Student: My target is the poly-beta-hydroxybutyrate-responsive repressor from the Terrabacteria group: MAEKDDKDKKAREEELREKAGKANARPKNWMVPFLLLCLREWNSYGYELMERMTAFGFGAMNPGTLYRVLRQMERDGMVSSRWETSGDGPARRVYSITDVGEAYLRFWADSLEQYRRMTDTFFRLYTGRSPEREEE

My starting design is a 91-residue minibinder: MSKKSKKEKRKEELKGKYNEMQKEFIKLADEYLADDEGDDEEILSFIYNQEQLFHEFSDAEEKNDLDKMEELLEKMAANYEKIKKKIKRKR

Structure prediction before any mutation:
Amino acid sequence: MAEKDDKDKKAREEELREKAGKANARPKNWMVPFLLLCLREWNSYGYELMERMTAFGFGAMNPGTLYRVLRQMERDGMVSSRWETSGDGPARRVYSITDVGEAYLRFWADSLEQYRRMTDTFFRLYTGRSPEREEE
Amino acid sequence: MSKKSKKEKRKEELKGKYNEMQKEFIKLADEYLADDEGDDEEILSFIYNQEQLFHEFSDAEEKNDLDKMEELLEKMAANYEKIKKKIKRKR
Repeated sequence: MAEKDDKDKKAREEELREKAGKANARPKNWMVPFLLLCLREWNSYGYELMERMTAFGFGAMNPGTLYRVLRQMERDGMVSSRWETSGDGPARRVYSITDVGEAYLRFWADSLEQYRRMTDTFFRLYTGRSPEREEE
Repeated sequence: MSKKSKKEKRKEELKGKYNEMQKEFIKLADEYLADDEGDDEEILSFIYNQEQLFHEFSDAEEKNDLDKMEELLEKMAANYEKIKKKIKRKR
């Protein structure tokens, strides 16, 4: 019973991990995990996301491109959105991360950590240093 | 009935137009965004621009800058018409 439940969780996790791997193939797909990270830390409006993505080094981007990525993330179940019309402020579209989005972000972070380790190894070899033994 | 200043009447008129613009825009945007094929980056960029204009209007209202409020409403109307025209081309 616990072993079957663990198998079901692993099957779902493998599906999300595969999707995260596809996201690493293009610069546009790199926006997804950073957008999820922003939304995990701060429920945000589109203009705030534009500012943060620019600060992360994605450069000047077309707002239409950002919104198209967010719409795809919503279709994939990673985020949800609504108009915020209550209160004194102007009508704004608010984006929030979902449980699916948090799972995707977690698996992408694991992949990115492996990429970081590969990069470390590359530069050690590139500088001519000897490979290290396992750190102990 | 109490007298209202000319400036107070103008501000109420501008705010009323703004509220109607927001209602009309949200309806149009929701109809577009509900369509799975609503992926046109130019239309989405116009939607983003409209949200920025709403924010700027709110800022101008806090500063009681009625000329700026009126200028922003004109930009909102122009942008709204661009969105409507672009959406019609899909039909």

How does it sit?

Tutor: Its first helix covers target W83 and A91, with binder D30 pairing with target R93. An acidic loop meets target R71 and R75, and the second helix runs past target R68, Y67 and Y47 to P90. Every structure and binding effect here is computed, not measured.

Student: What does the binder mutation H55L do to binding?

Tutor: Predicted binding strength increases. In the second helix, histidine hydrogen-bonds to target R92, whereas leucine packs against target Y47, P90 and R92. That ring-lined patch seems to suit a nonpolar side chain. This mutant becomes the parent, the design we build on and compare against.

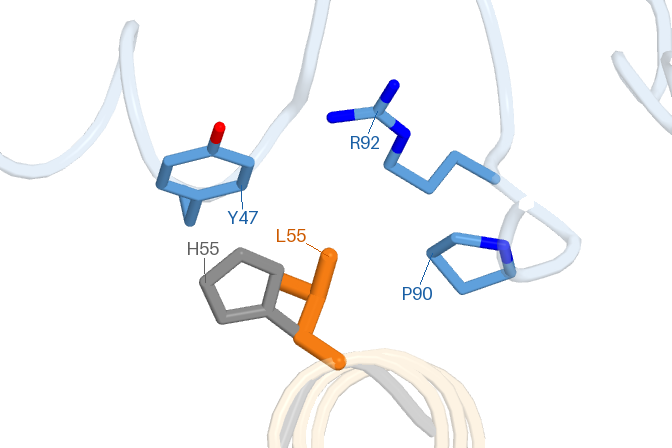
H55L beside target Y47, P90 and R92, with the old side chain gray, the new one orange and target residues blue. In every panel, a dashed line is a polar contact in that particular model; the discussion ignores those that don't recur across predictions.

Student: Can I order L44E with I47F without losing binding?

Tutor: No, predicted binding drops sharply. Binder L44 lies against target Y67, R68 and R71. Glutamate gains a salt bridge to R71, but putting charge in this packed spot may be costly. Binder F47 makes no lasting contact, and either mutation could be responsible.

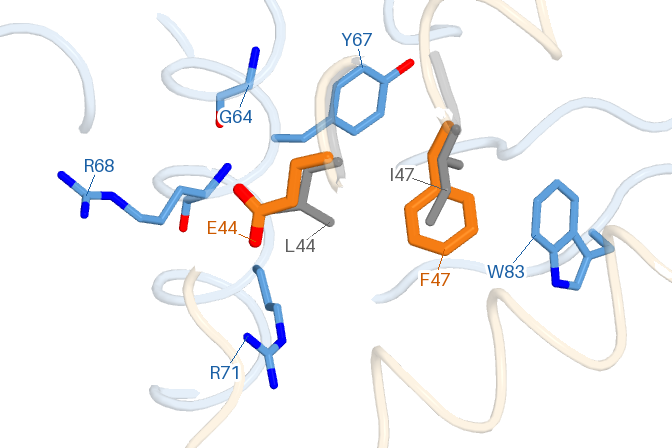
L44E and I47F with target Y67, R68 and R71.

Student: Judge L44I with Q52H: does binding drop?

Tutor: Yes, steeply, in the prediction. Isoleucine keeps target Y67 and gains G64 but loses both arginines, so shape may matter as well as greasiness. Binder H52 also gives up glutamine's faint touch on target Y47.

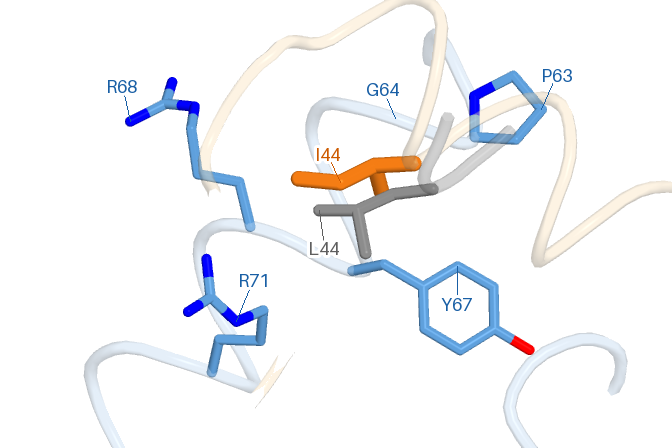
L44I with target G64, Y67, R68 and R71.

Student: Is D30E with D35E a help, a hindrance or neither?

Tutor: Neither, as modelled. Binder E30 preserves the hydrogen bond to target W83 and the salt bridge to R93. Position 35 bonds to target R71 through its backbone, which either acid can do.

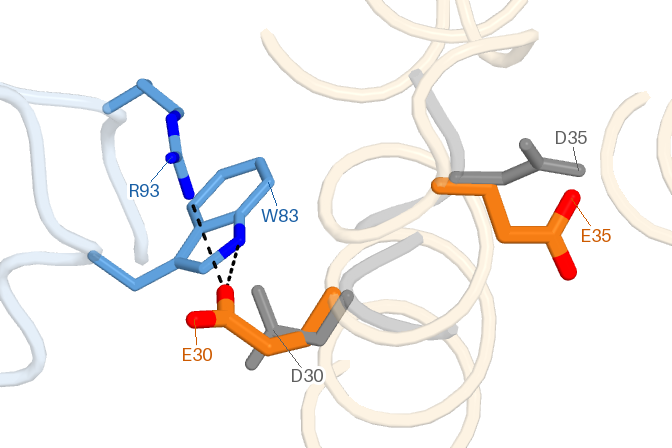
D30E and D35E with target W83 and R93.

Student: Would F54V give me a better binder?

Tutor: No, a much worse one is predicted. The second-helix phenylalanine rests on target A91; with valine, no reliable binding arrangement emerges. The ring may fill space or brace the binder, but the contacts cannot say which.

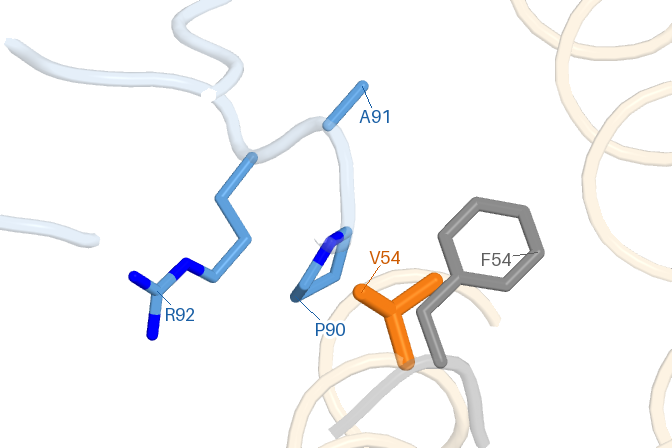
F54V near target P90, A91 and R92.

Student: What is the impact of D35Q with L44N?

Tutor: Predicted binding strength decreases. Binder Q35 loses the backbone bond to target R71, and the small, polar N44 keeps target Y67 but leaves R68 and R71. Either loss could matter.

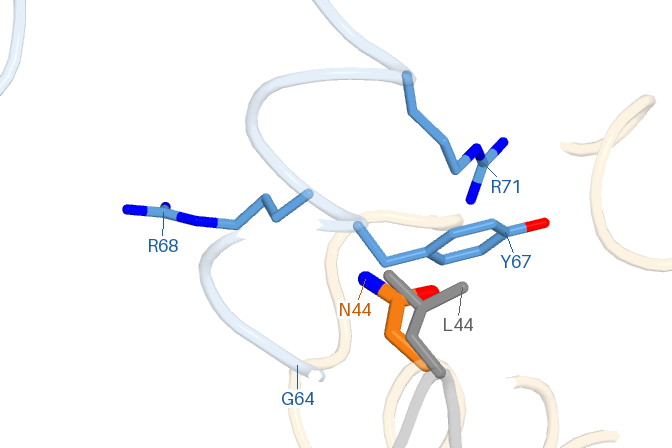
L44N with target G64, Y67, R68 and R71.

Student: Can I order Y18F with Q52M and keep binding?

Tutor: Yes, predicted binding improves. Two glancing contacts become real packing: binder F18 on target P90, and binder M52 on target Y47. Less polar side chains plausibly suit those rings, though the credit cannot be divided. Both join the parent.

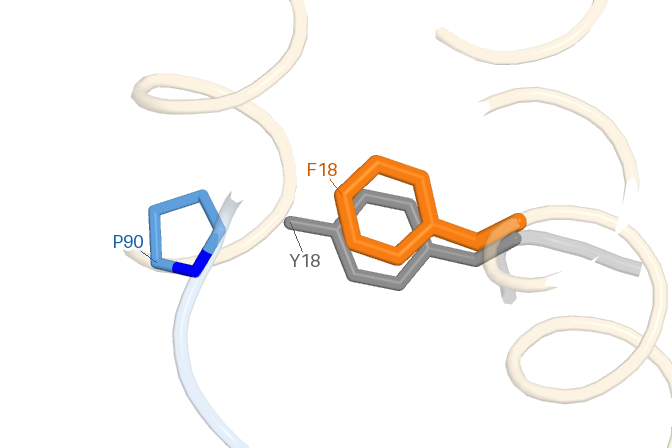
Y18F beside target P90.

Student: Does binding drop with Y48Q and E61H?

Tutor: Yes, it is predicted to drop. Binder Y48 spans target Y47, M50, P63 and Y67, while glutamine reaches only Y67. Binder position 61 has no stable contact either way, making the missing ring the likelier cause.

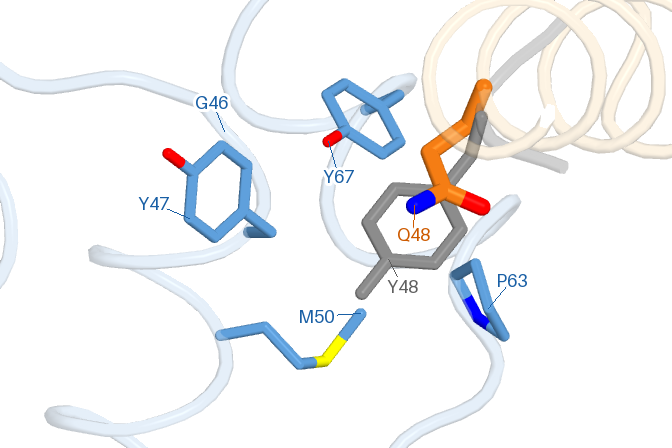
Y48Q with target Y47, M50, P63 and Y67.

Student: What is your verdict on F25Q with M52F?

Tutor: A large predicted hindrance. In the first helix, glutamine loses phenylalanine's contact with target W83, while binder F52 still meets target Y47. I suspect the uncovered tryptophan, though neither mutation is isolated.

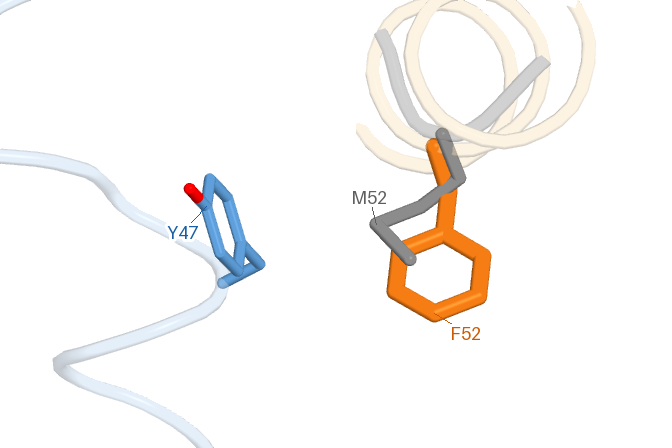
M52F beside target Y47.

Student: Would I26A with D35E make a better binder?

Tutor: No, a far worse one, by prediction. Alanine still touches target W83 but no longer reaches A91. Binder E35 keeps its backbone bond and was tolerated earlier, which points to the lost isoleucine bulk.

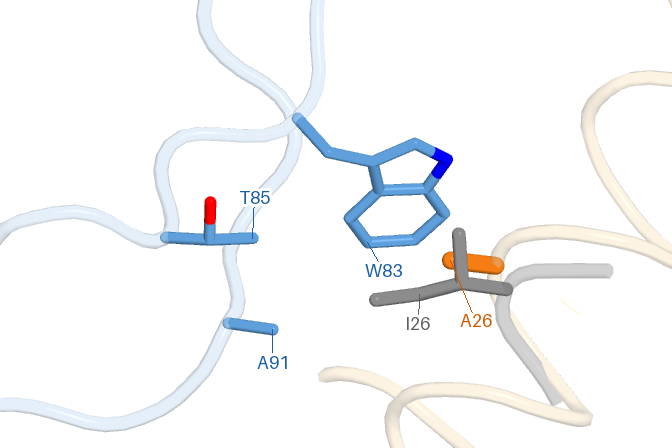
I26A with target W83, T85 and A91.

Student: How do D30N and Y48T affect binding?

Tutor: Predicted strength falls greatly. Neutral asparagine keeps the hydrogen bond to target W83 but forfeits the R93 salt bridge. Threonine retains target P63 and Y67 but misses Y47 and M50. Both losses may contribute.

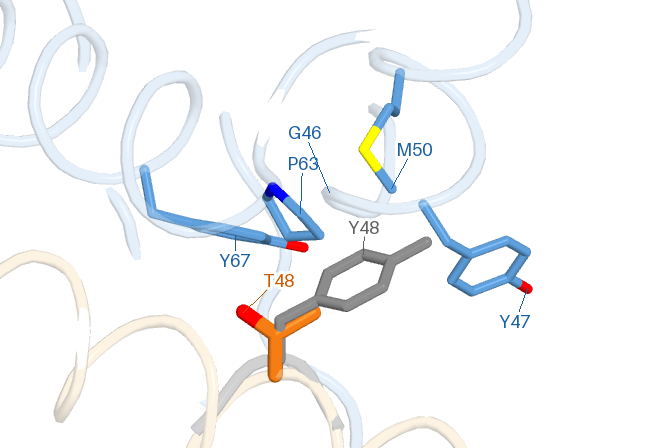
Y48T with target Y47, M50, P63 and Y67.

Student: Is E41L with Y48E safe to order?

Tutor: No, expect a large drop. At the start of the second helix, leucine cannot make glutamate's hydrogen bond to target T65 or its salt bridge to R68. Binder E48 also loses target Y47 and M50, like the other tyrosine replacements.

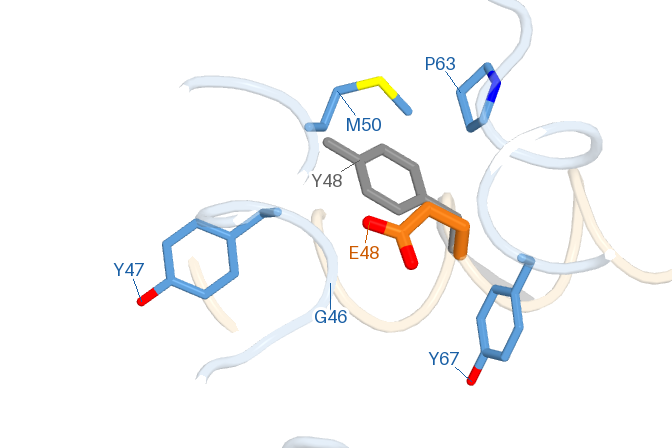
Y48E with target Y47, M50, P63 and Y67.

Student: Judge A29F with K86E: does binding drop?

Tutor: No, predicted binding climbs. Binder A29 touches only target W83, while phenylalanine also reaches R93, and aromatic rings pack well against both tryptophan and arginine. Binder position 86, in the third helix, makes no persistent contact, so F29 is the likelier, unproven, cause. The parent takes both.

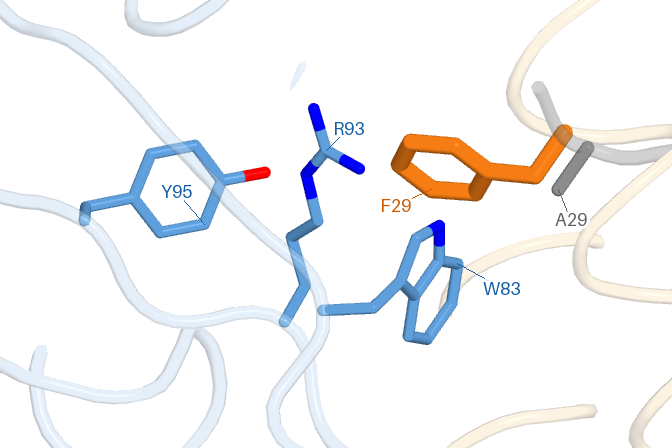
A29F with target W83, R93 and Y95.

Student: Does L33Y help or hinder?

Tutor: Neither, in the prediction. This first-helix position keeps its packing and backbone bond with target R71, and tyrosine adds a hydrogen bond to target E74. That bond may merely replace one with water.

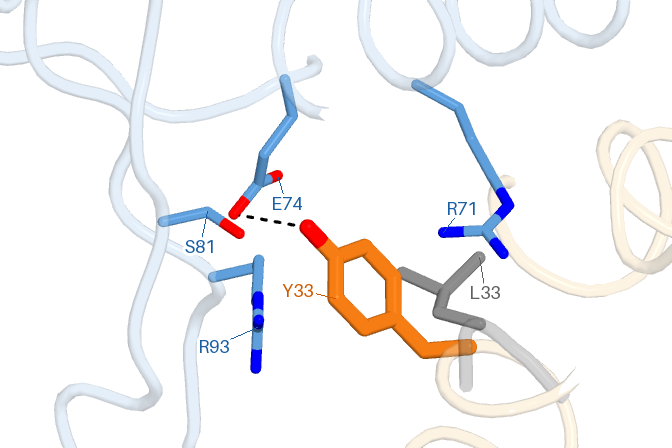
L33Y with target R71 and E74.

Student: Would D39E with S45G give me a better binder?

Tutor: No, a predicted equivalent. In the loop, binder E39 trades a backbone bond to target R68 for packing there, a hydrogen bond to Q72 and a salt bridge to R75. Glycine loses serine's hydrogen bonds to target N62 and G64. These changes might cancel, or both be minor.

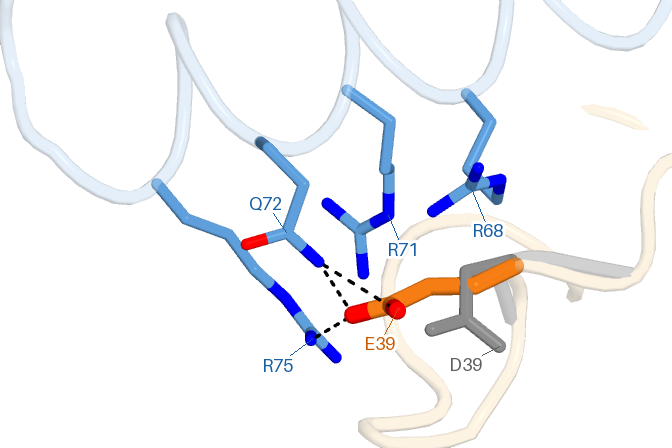
D39E with target R68, Q72 and R75.

Student: What is the effect of S45G with K68L?

Tutor: Predicted binding is essentially unaffected. The serine's bonds vanish again, and binder position 68, in the third helix, has no regular target contact before or after. Those bonds therefore look dispensable.

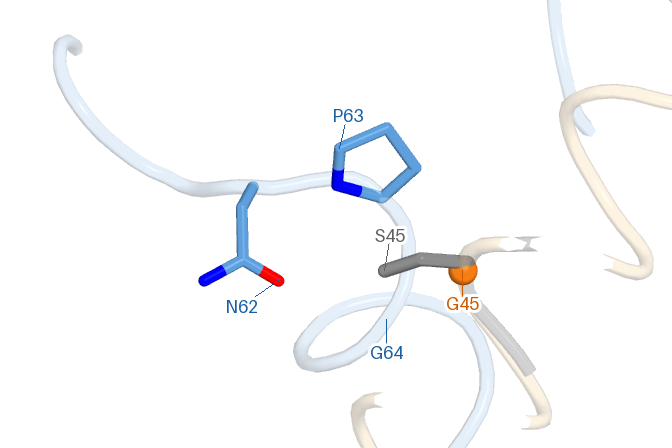
S45G with target N62, P63 and G64.

Student: Can I order D30N with F54D without losing binding?

Tutor: No, predicted binding falls heavily. The salt bridge to target R93 disappears again. Binder F54 only grazes target P90 and A91 in this parent, and aspartate does pack on P90, so any cost there may involve the binder's own packing.

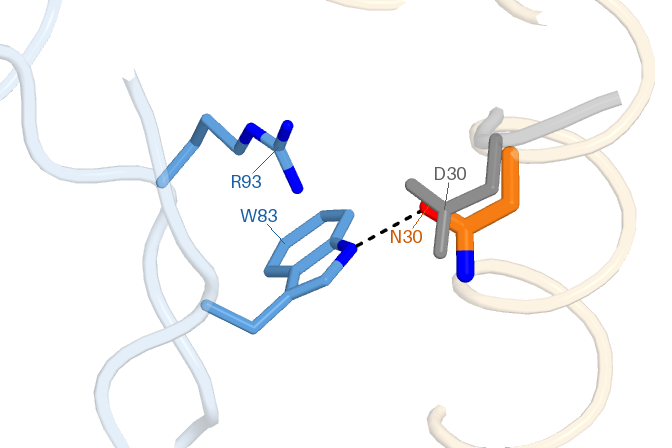
D30N with target W83 and R93.

Student: Does binding drop with L33Y and D39E?

Tutor: No, it is predicted to hold steady. Binder Y33 now hydrogen-bonds to target Y95, and binder E39 again pairs with target R75. Extra polar contacts here bring no evident gain, so the parent stays.

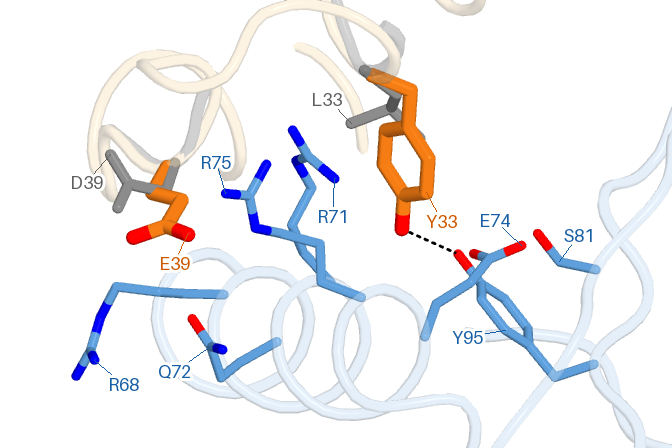
L33Y and D39E with target R71, R75 and Y95.

Student: Which design is best overall, and what does this target want?

Tutor: The best carries Y18F, A29F, Q52M, H55L and K86E, with a confidently modelled interface and far better predicted binding than the start: MSKKSKKEKRKEELKGKFNEMQKEFIKLFDEYLADDEGDDEEILSFIYNQEMLFLEFSDAEEKNDLDKMEELLEKMAANYEKIKKEIKRKR

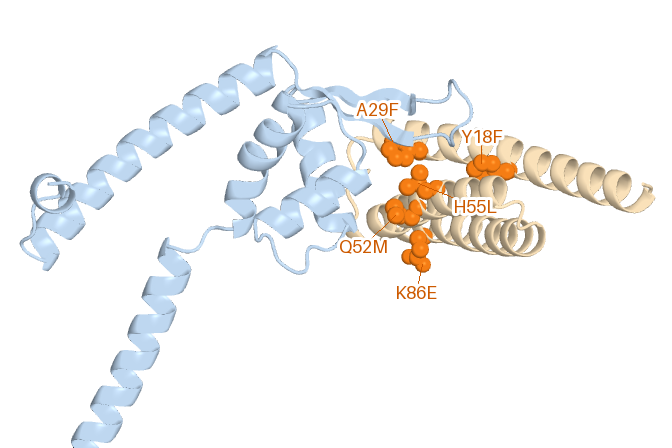
The final complex, with the target pale blue, the binder pale orange and changed side chains as orange spheres.

Tutor: The predictions favor bulky nonpolar residues around the target's rings: binder F25, I26 and F29 on target W83, F18 on target P90, and M52 and L55 on target Y47. They also favor keeping binder L44 against target Y67, Y48 across the Y47–Y67 patch, and F54 near target A91. Acids appear useful at binder 30, facing target R93, and 41, facing target R68. Many of these preferences rest on paired mutations.

Binder positions 33, 39 and 45 tolerate the changes tried. Avoid shrinking the large packing residues, making them polar or neutralizing those two acids, and don't assume another hydrogen bond or salt bridge will raise predicted affinity.